Engineer: The target is a Streptomyces protein of the pyridoxamine 5'-phosphate oxidase family.

Its sequence: MSRARVELRAATRAFLTSPHPAAFTTLRPDGTPHVTPVRFTFDAATGLVRVTTRAGARKARNVVAGGPAAPVALCQADGFRWVTLEGRAAVTDDPARLAEAIRRYSDRYGADPPAPPDLVVVEIAVDRVLSRDL

The starting minibinder: MTKEERDEIFAAAYSLDVALARAWESVRKALEEHPGVGAEEKKEALKIIRKASNPAYAIIFDLTDTED

Modelled complex:
Amino acid sequence: MSRARVELRAATRAFLTSPHPAAFTTLRPDGTPHVTPVRFTFDAATGLVRVTTRAGARKARNVVAGGPAAPVALCQADGFRWVTLEGRAAVTDDPARLAEAIRRYSDRYGADPPAPPDLVVVEIAVDRVLSRDL
Amino acid sequence: MTKEERDEIFAAAYSLDVALARAWESVRKALEEHPGVGAEEKKEALKIIRKASNPAYAIIFDLTDTED
Repeated sequence: MSRARVELRAATRAFLTSPHPAAFTTLRPDGTPHVTPVRFTFDAATGLVRVTTRAGARKARNVVAGGPAAPVALCQADGFRWVTLEGRAAVTDDPARLAEAIRRYSDRYGADPPAPPDLVVVEIAVDRVLSRDL
Repeated sequence: MTKEERDEIFAAAYSLDVALARAWESVRKALEEHPGVGAEEKKEALKIIRKASNPAYAIIFDLTDTED
């Protein structure tokens, strides 16, 4: 997985620190989109977005079905302000990577995420950033 | 629960999460512009608002994985 710094304008970087929910888009096996709100963390230094979810969730199954680099998008928005992070995703249940996702979530949101027994992390290597009015 | 009940609970939880995110931003902006509040007090105020939204997100998390 590529680990490359993502350069961001100051306003975009500031908005990404806010707790506004984001819409996460994955593709079903038939190519149709699935979109639900999620919480996420973003590490600009490595270009990695993390989303914790259930292994059985549609979003996780869509990423697994999409292969080792499934195309995904995540849009954090509030009114006319938005930023979209596009990239390639994979799912992992590796204990060290899950622990890192939980730590980053807790730093961002002030408590551990919901953690059912089948919790996994969707890791998204961001390769494109779109924004408007930020 | 019925679809209608699920949609109502989701809408309420989502509305609360959005409202608290907006409150967080308003407080953050005001505190950046006010020199009399210490750095630790600013961090604590913002953390309280983030923590307050966690129960709403737990509902959102539970309900968004049921669309199969």

What is the site like?

Analyst: Two binder helices and a tail lie across target prolines 19, 21, 37 and 114, among charged target residues including Arg39, Arg58, Asp78 and Arg81. All structures here are models, and binding effects are predicted from them rather than measured.

Engineer: The first mutant gives the binder leucine in place of Ala39 and tryptophan in place of Phe61. What happens?

Analyst: Predicted affinity is higher, making this the running best. Trp61 packs where phenylalanine did, against target Thr53, Arg54, Pro114 and Pro116, and its larger ring may cover them better. Position 39 makes no steady contact either way, though an indirect effect remains possible.

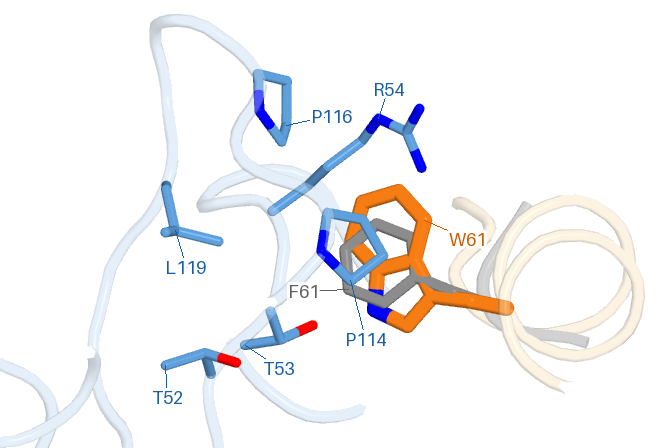
Tryptophan in place of Phe61 near target Arg54, Pro114 and Pro116, with the old side chain gray, the new orange and target residues blue. These views use one predicted model apiece and draw its polar contacts as dashes; some don't hold up in repeat predictions, and the text doesn't count them.

Engineer: And glutamate in place of Trp61, with valine in place of Glu67?

Analyst: That is computed to be strongly unfavorable. Glu61 only grazes target Thr52 and Pro114, and a carboxylate probably substitutes poorly for a ring against prolines. Position 67's backbone hydrogen bond moves from target Arg58 to His34.

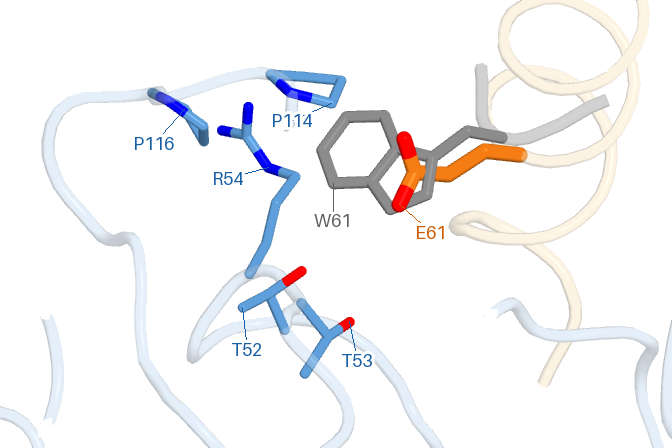
Glutamate in place of Trp61, near target Thr52 and Pro114.

Engineer: What about methionine in place of Ala21, glutamine in place of Arg50, aspartate in place of Thr66 and arginine in place of Glu67?

Analyst: It is inferior by the score. Met21 keeps alanine's partners, Gln50 retains a hydrogen bond to target Arg108's backbone, and Asp66 pairs with target Lys59. But binder Phe10 and Tyr14 leave their prolines, and binder Asp17 loses target Arg39. Methionine's bulk may displace the first helix.

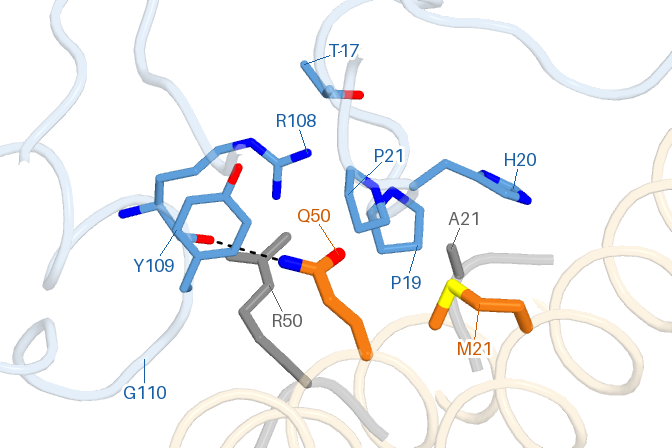
Glutamine in place of Arg50 and methionine in place of Ala21, near target Pro19, His20 and Arg108.

Engineer: Suppose we put histidine in place of Arg22, arginine in place of Glu25 and of Tyr57, and alanine in place of Asp68?

Analyst: Predicted affinity is far lower, with no reliable binding arrangement. Arg22 and Glu25 had formed salt bridges with target Asp78 and Arg81, and Tyr57 lay against target Val38 and Arg39. The new arginines could face repulsion from the target's own.

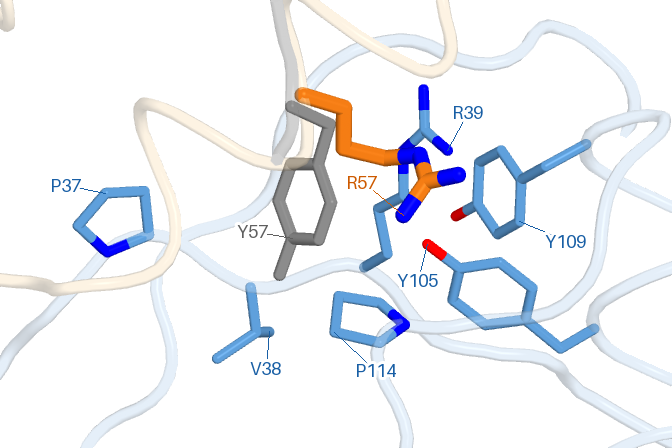
Arginine in place of Tyr57, laid onto the earlier design's pose near target Val38 and Arg39.

Engineer: Methionine in place of Arg22 and tyrosine in place of Asp68?

Analyst: By the score, this mutant is far inferior. Neither new residue holds a steady contact. Asp68 was peripheral, so the likelier cost is the salt bridge to target Asp78, which uncharged methionine cannot make.

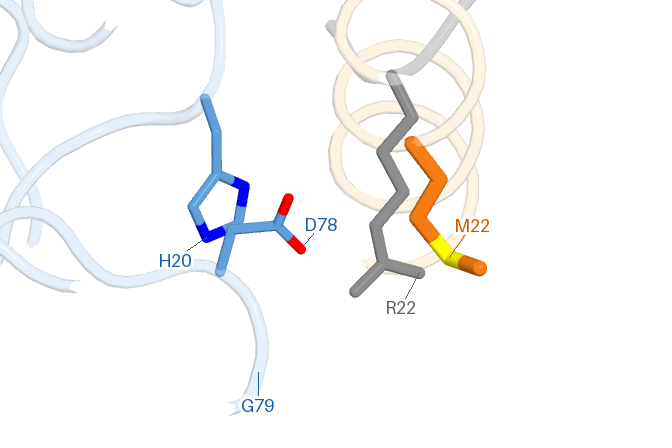
Methionine in place of Arg22, near target His20 and Asp78.

Engineer: How about asparagine in place of Ala21, lysine in place of Arg22, serine in place of Glu25 and glutamate in place of Thr66?

Analyst: Predicted affinity is lower. Asn21 and Ser25 hydrogen-bond to target Ser18 and Asp78, but the bridges to target Asp78 and Arg81 vanish, as does position 66's backbone bond. Lys22 finds no steady partner, so positive charge alone may not suffice there.

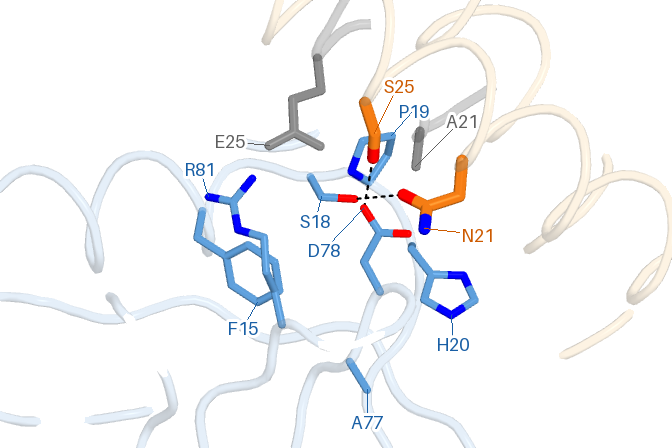
Serine in place of Glu25 and asparagine in place of Ala21, near target Ser18, His20 and Asp78.

Engineer: Histidine in place of Arg50, plus isoleucine in place of Tyr57?

Analyst: The pair is computed to be highly unfavorable, and the complex cannot be modelled with confidence. Both original residues hydrogen-bonded to target backbone, Arg50 at Asp107 and Arg108, Tyr57 at Arg39. Isoleucine lacks tyrosine's ring and hydroxyl, which may matter.

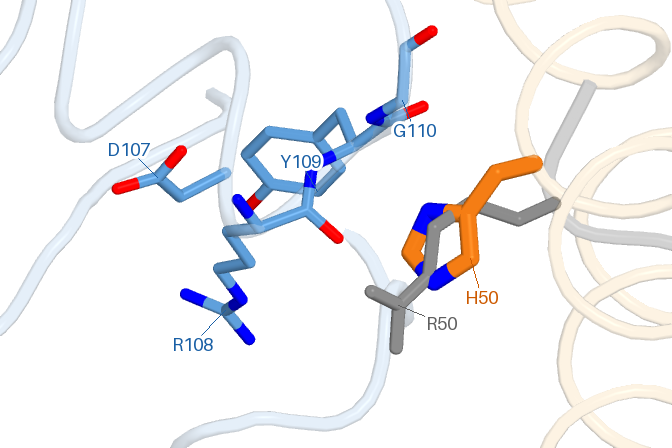
Histidine in place of Arg50, near target Asp107, Arg108 and Tyr109.

Engineer: What of phenylalanine in place of Tyr14 and of Ala21, glutamate in place of Asp17, and tyrosine in place of Arg22?

Analyst: Predicted affinity is much lower, again without a dependable placement. Ala21 sat against target Pro19 and His20, where a ring may not fit, and tyrosine cannot supply arginine's charge to target Asp78.

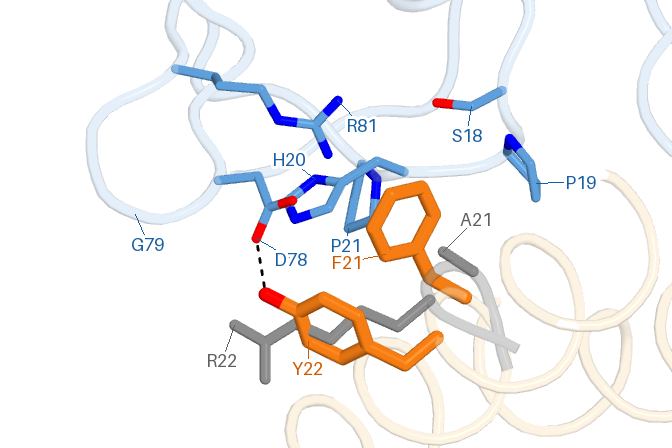
Phenylalanine in place of Ala21 and tyrosine in place of Arg22, near target Pro19, His20 and Asp78.

Engineer: Take arginine in place of Trp24, lysine in place of Arg50, phenylalanine in place of Trp61 and asparagine in place of Asp68.

Analyst: That is markedly inferior by the score. Arg24 gives up packing on target Thr17 and Ser18, Lys50 loses arginine's backbone bonds, and Asn68 bonds to target Arg58. Phe61 keeps tryptophan's partners with a smaller ring. The loss may be shared.

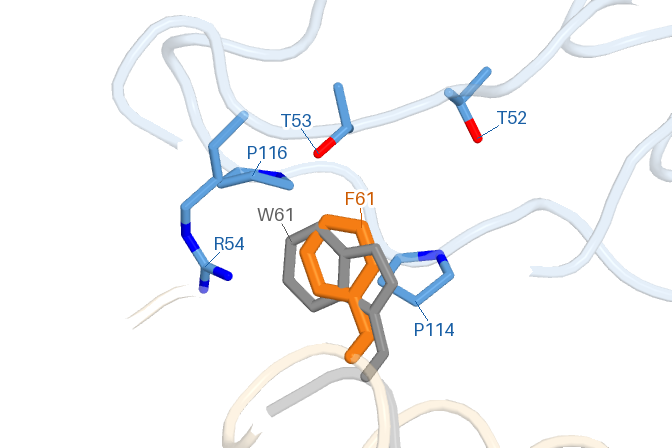
Phenylalanine in place of Trp61, near target Arg54, Pro114 and Pro116.

Engineer: Asparagine in place of Arg22, alongside alanine in place of Thr64?

Analyst: Predicted affinity is sharply lower. Asn22 trades the bridge to target Asp78 for a hydrogen bond to target His20, which binder Glu25 releases. Ala64 seems too small to keep threonine's packing on target Thr36 and Pro37.

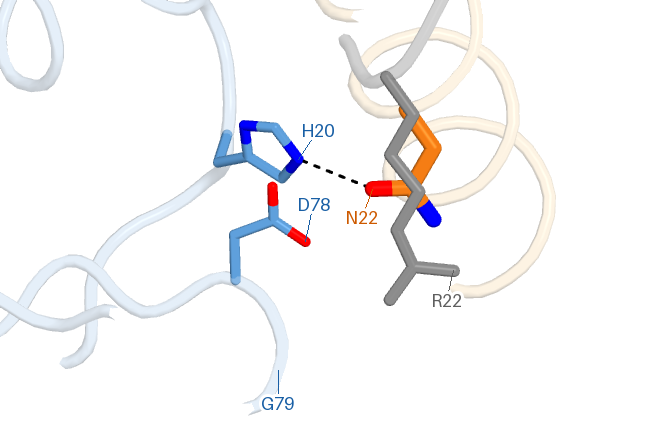
Asparagine in place of Arg22, near target His20 and Asp78.

Engineer: And tyrosine in place of Arg22 with phenylalanine in place of Tyr57?

Analyst: These replacements are computed to be very unfavorable. Both rings keep the old packing, but the bridge to target Asp78 and the hydrogen bond to target Arg39's backbone disappear. Packing apparently cannot compensate for those polar links.

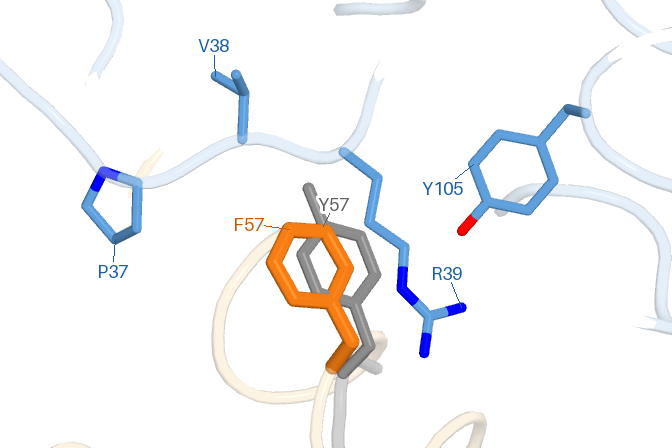
Phenylalanine in place of Tyr57, near target Val38 and Arg39.

Engineer: What about tyrosine in place of Trp24 and glutamine in place of Arg50?

Analyst: This mutant is superior by the score and becomes the running best. Both positions touch less, Tyr24 keeping target Pro19 and Gln50 target Tyr109, while binder Arg28 gains target Thr17 and Ser18. Less positive charge near target Arg108 might help, but the contacts offer no clear explanation.

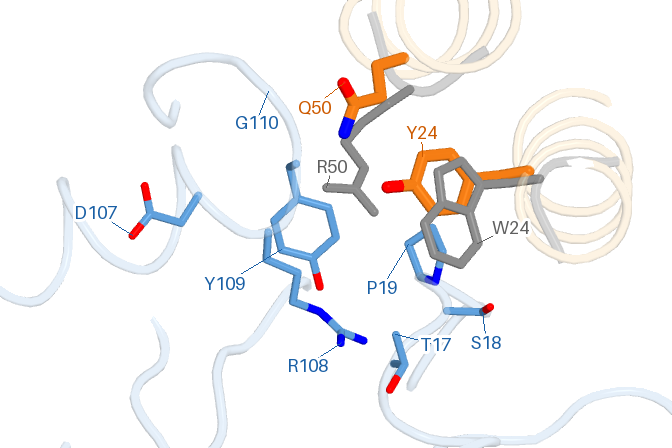
Glutamine in place of Arg50 and tyrosine in place of Trp24, near target Pro19 and Tyr109.

Engineer: Now alanine in place of Val18, asparagine in place of Arg28, leucine in place of Ile48 and lysine in place of Ala58?

Analyst: Predicted affinity is higher, and all four enter the running best. Lys58 reaches target Pro114, plausibly with its hydrocarbon stem, and Ala18 still meets target Pro21. Asn28 largely abandons arginine's contacts, and Leu48 has no steady ones. No single replacement can be credited.

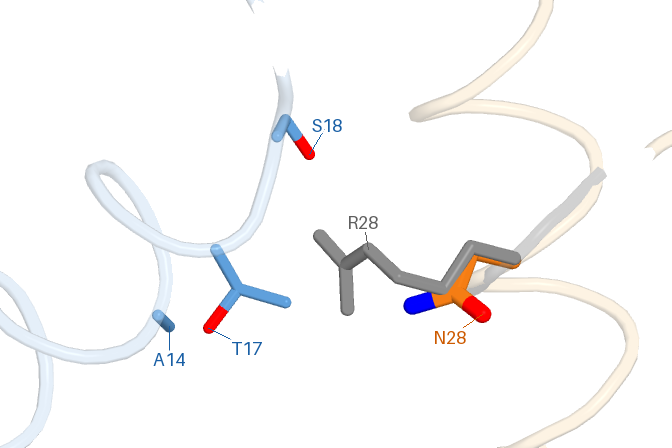
Asparagine in place of Arg28, near target Thr17 and Ser18.

Engineer: Lysine in place of Glu25 and valine in place of Ile60?

Analyst: The result is far inferior by the score. Lys25 bridges to target Asp78 but forfeits target His20 and Arg81, suggesting glutamate's links outweigh its repulsion from Asp78. The shorter Val60 also loses most of its hold on target Pro37.

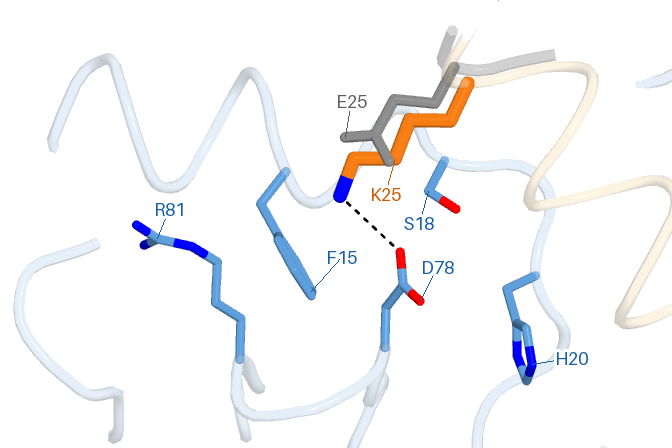
Lysine in place of Glu25, near target His20, Asp78 and Arg81.

Engineer: How about lysine in place of Ala18 and of Glu67, glutamine in place of Glu25, and arginine in place of Lys58?

Analyst: Predicted affinity is much lower. Arg58 keeps target Pro114, but neutral Gln25 loses target His20 and Arg81, and Lys67 loses its backbone bonds. Lys18 shifts from target Pro21 to His20 and binder Asp17 leaves target Arg39, suggesting a displaced helix.

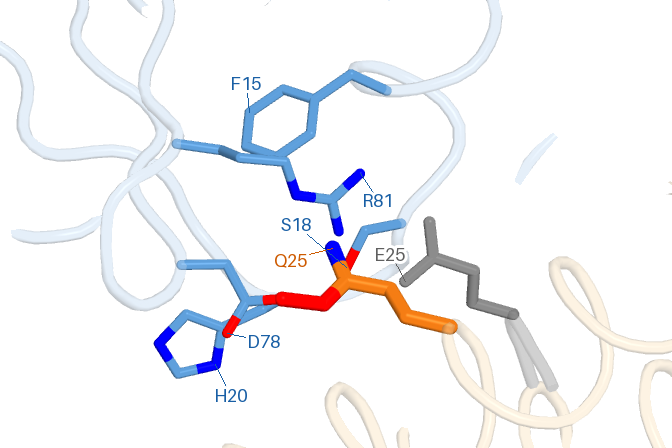
Glutamine in place of Glu25, near target Ser18, His20 and Arg81.

Engineer: Leucine in place of Tyr14, with glutamate in place of Asp17?

Analyst: That is computed to be strongly unfavorable. Leu14 keeps target Pro37 but loses Pro21. Glu17 preserves the bridge to target Arg39, though its extra length may shift the binder, whose Thr64, Asp65 and Thr66 all lose contacts.

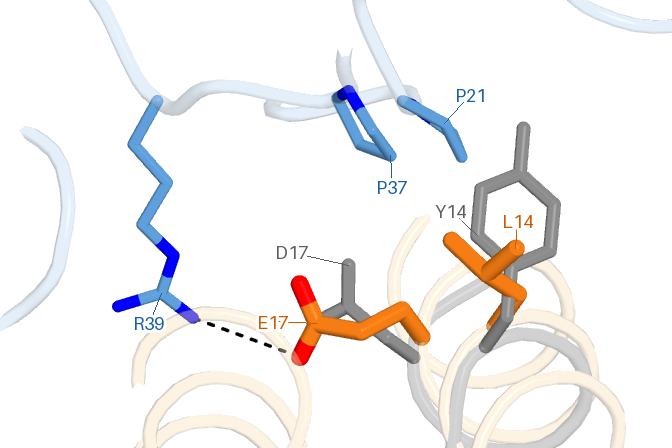
Leucine in place of Tyr14 and glutamate in place of Asp17, near target Pro21, Pro37 and Arg39.

Engineer: Which design comes out best overall?

Analyst: The one carrying Ala18, Tyr24, Asn28, Leu39, Leu48, Gln50, Lys58 and Trp61. Its predicted affinity is far higher than the starting design's, and its interface is confidently modelled.

Its sequence: MTKEERDEIFAAAYSLDAALARAYESVNKALEEHPGVGLEEKKEALKLIQKASNPAYKIIWDLTDTED

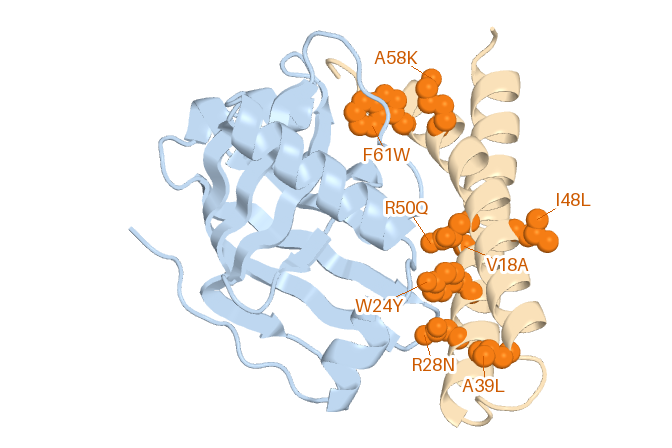
The final complex, target pale blue and binder pale orange, with side chains that differ from the start as orange spheres.

Engineer: So what does this target want from a binder?

Analyst: Replacements always came in groups, so individual preferences are inferred. The predictions favor covering the target's prolines: binder Tyr14 across Pro21 and Pro37, binder Ile60 and Thr64 on Pro37, and binder Trp61 on Pro114 and Pro116, with Lys58 alongside. Binder positions 18 and 21 appear best kept small.

They also favor specific polar partners: binder Arg22 for target Asp78, binder Glu25 for target His20 and Arg81, and binder Asp17 and Tyr57 for target Arg39. Glutamine suits binder position 50. They weigh against charge at binder position 61, shorter side chains at 60 and 64, and any of the replacements tried at 22, 25 or 57.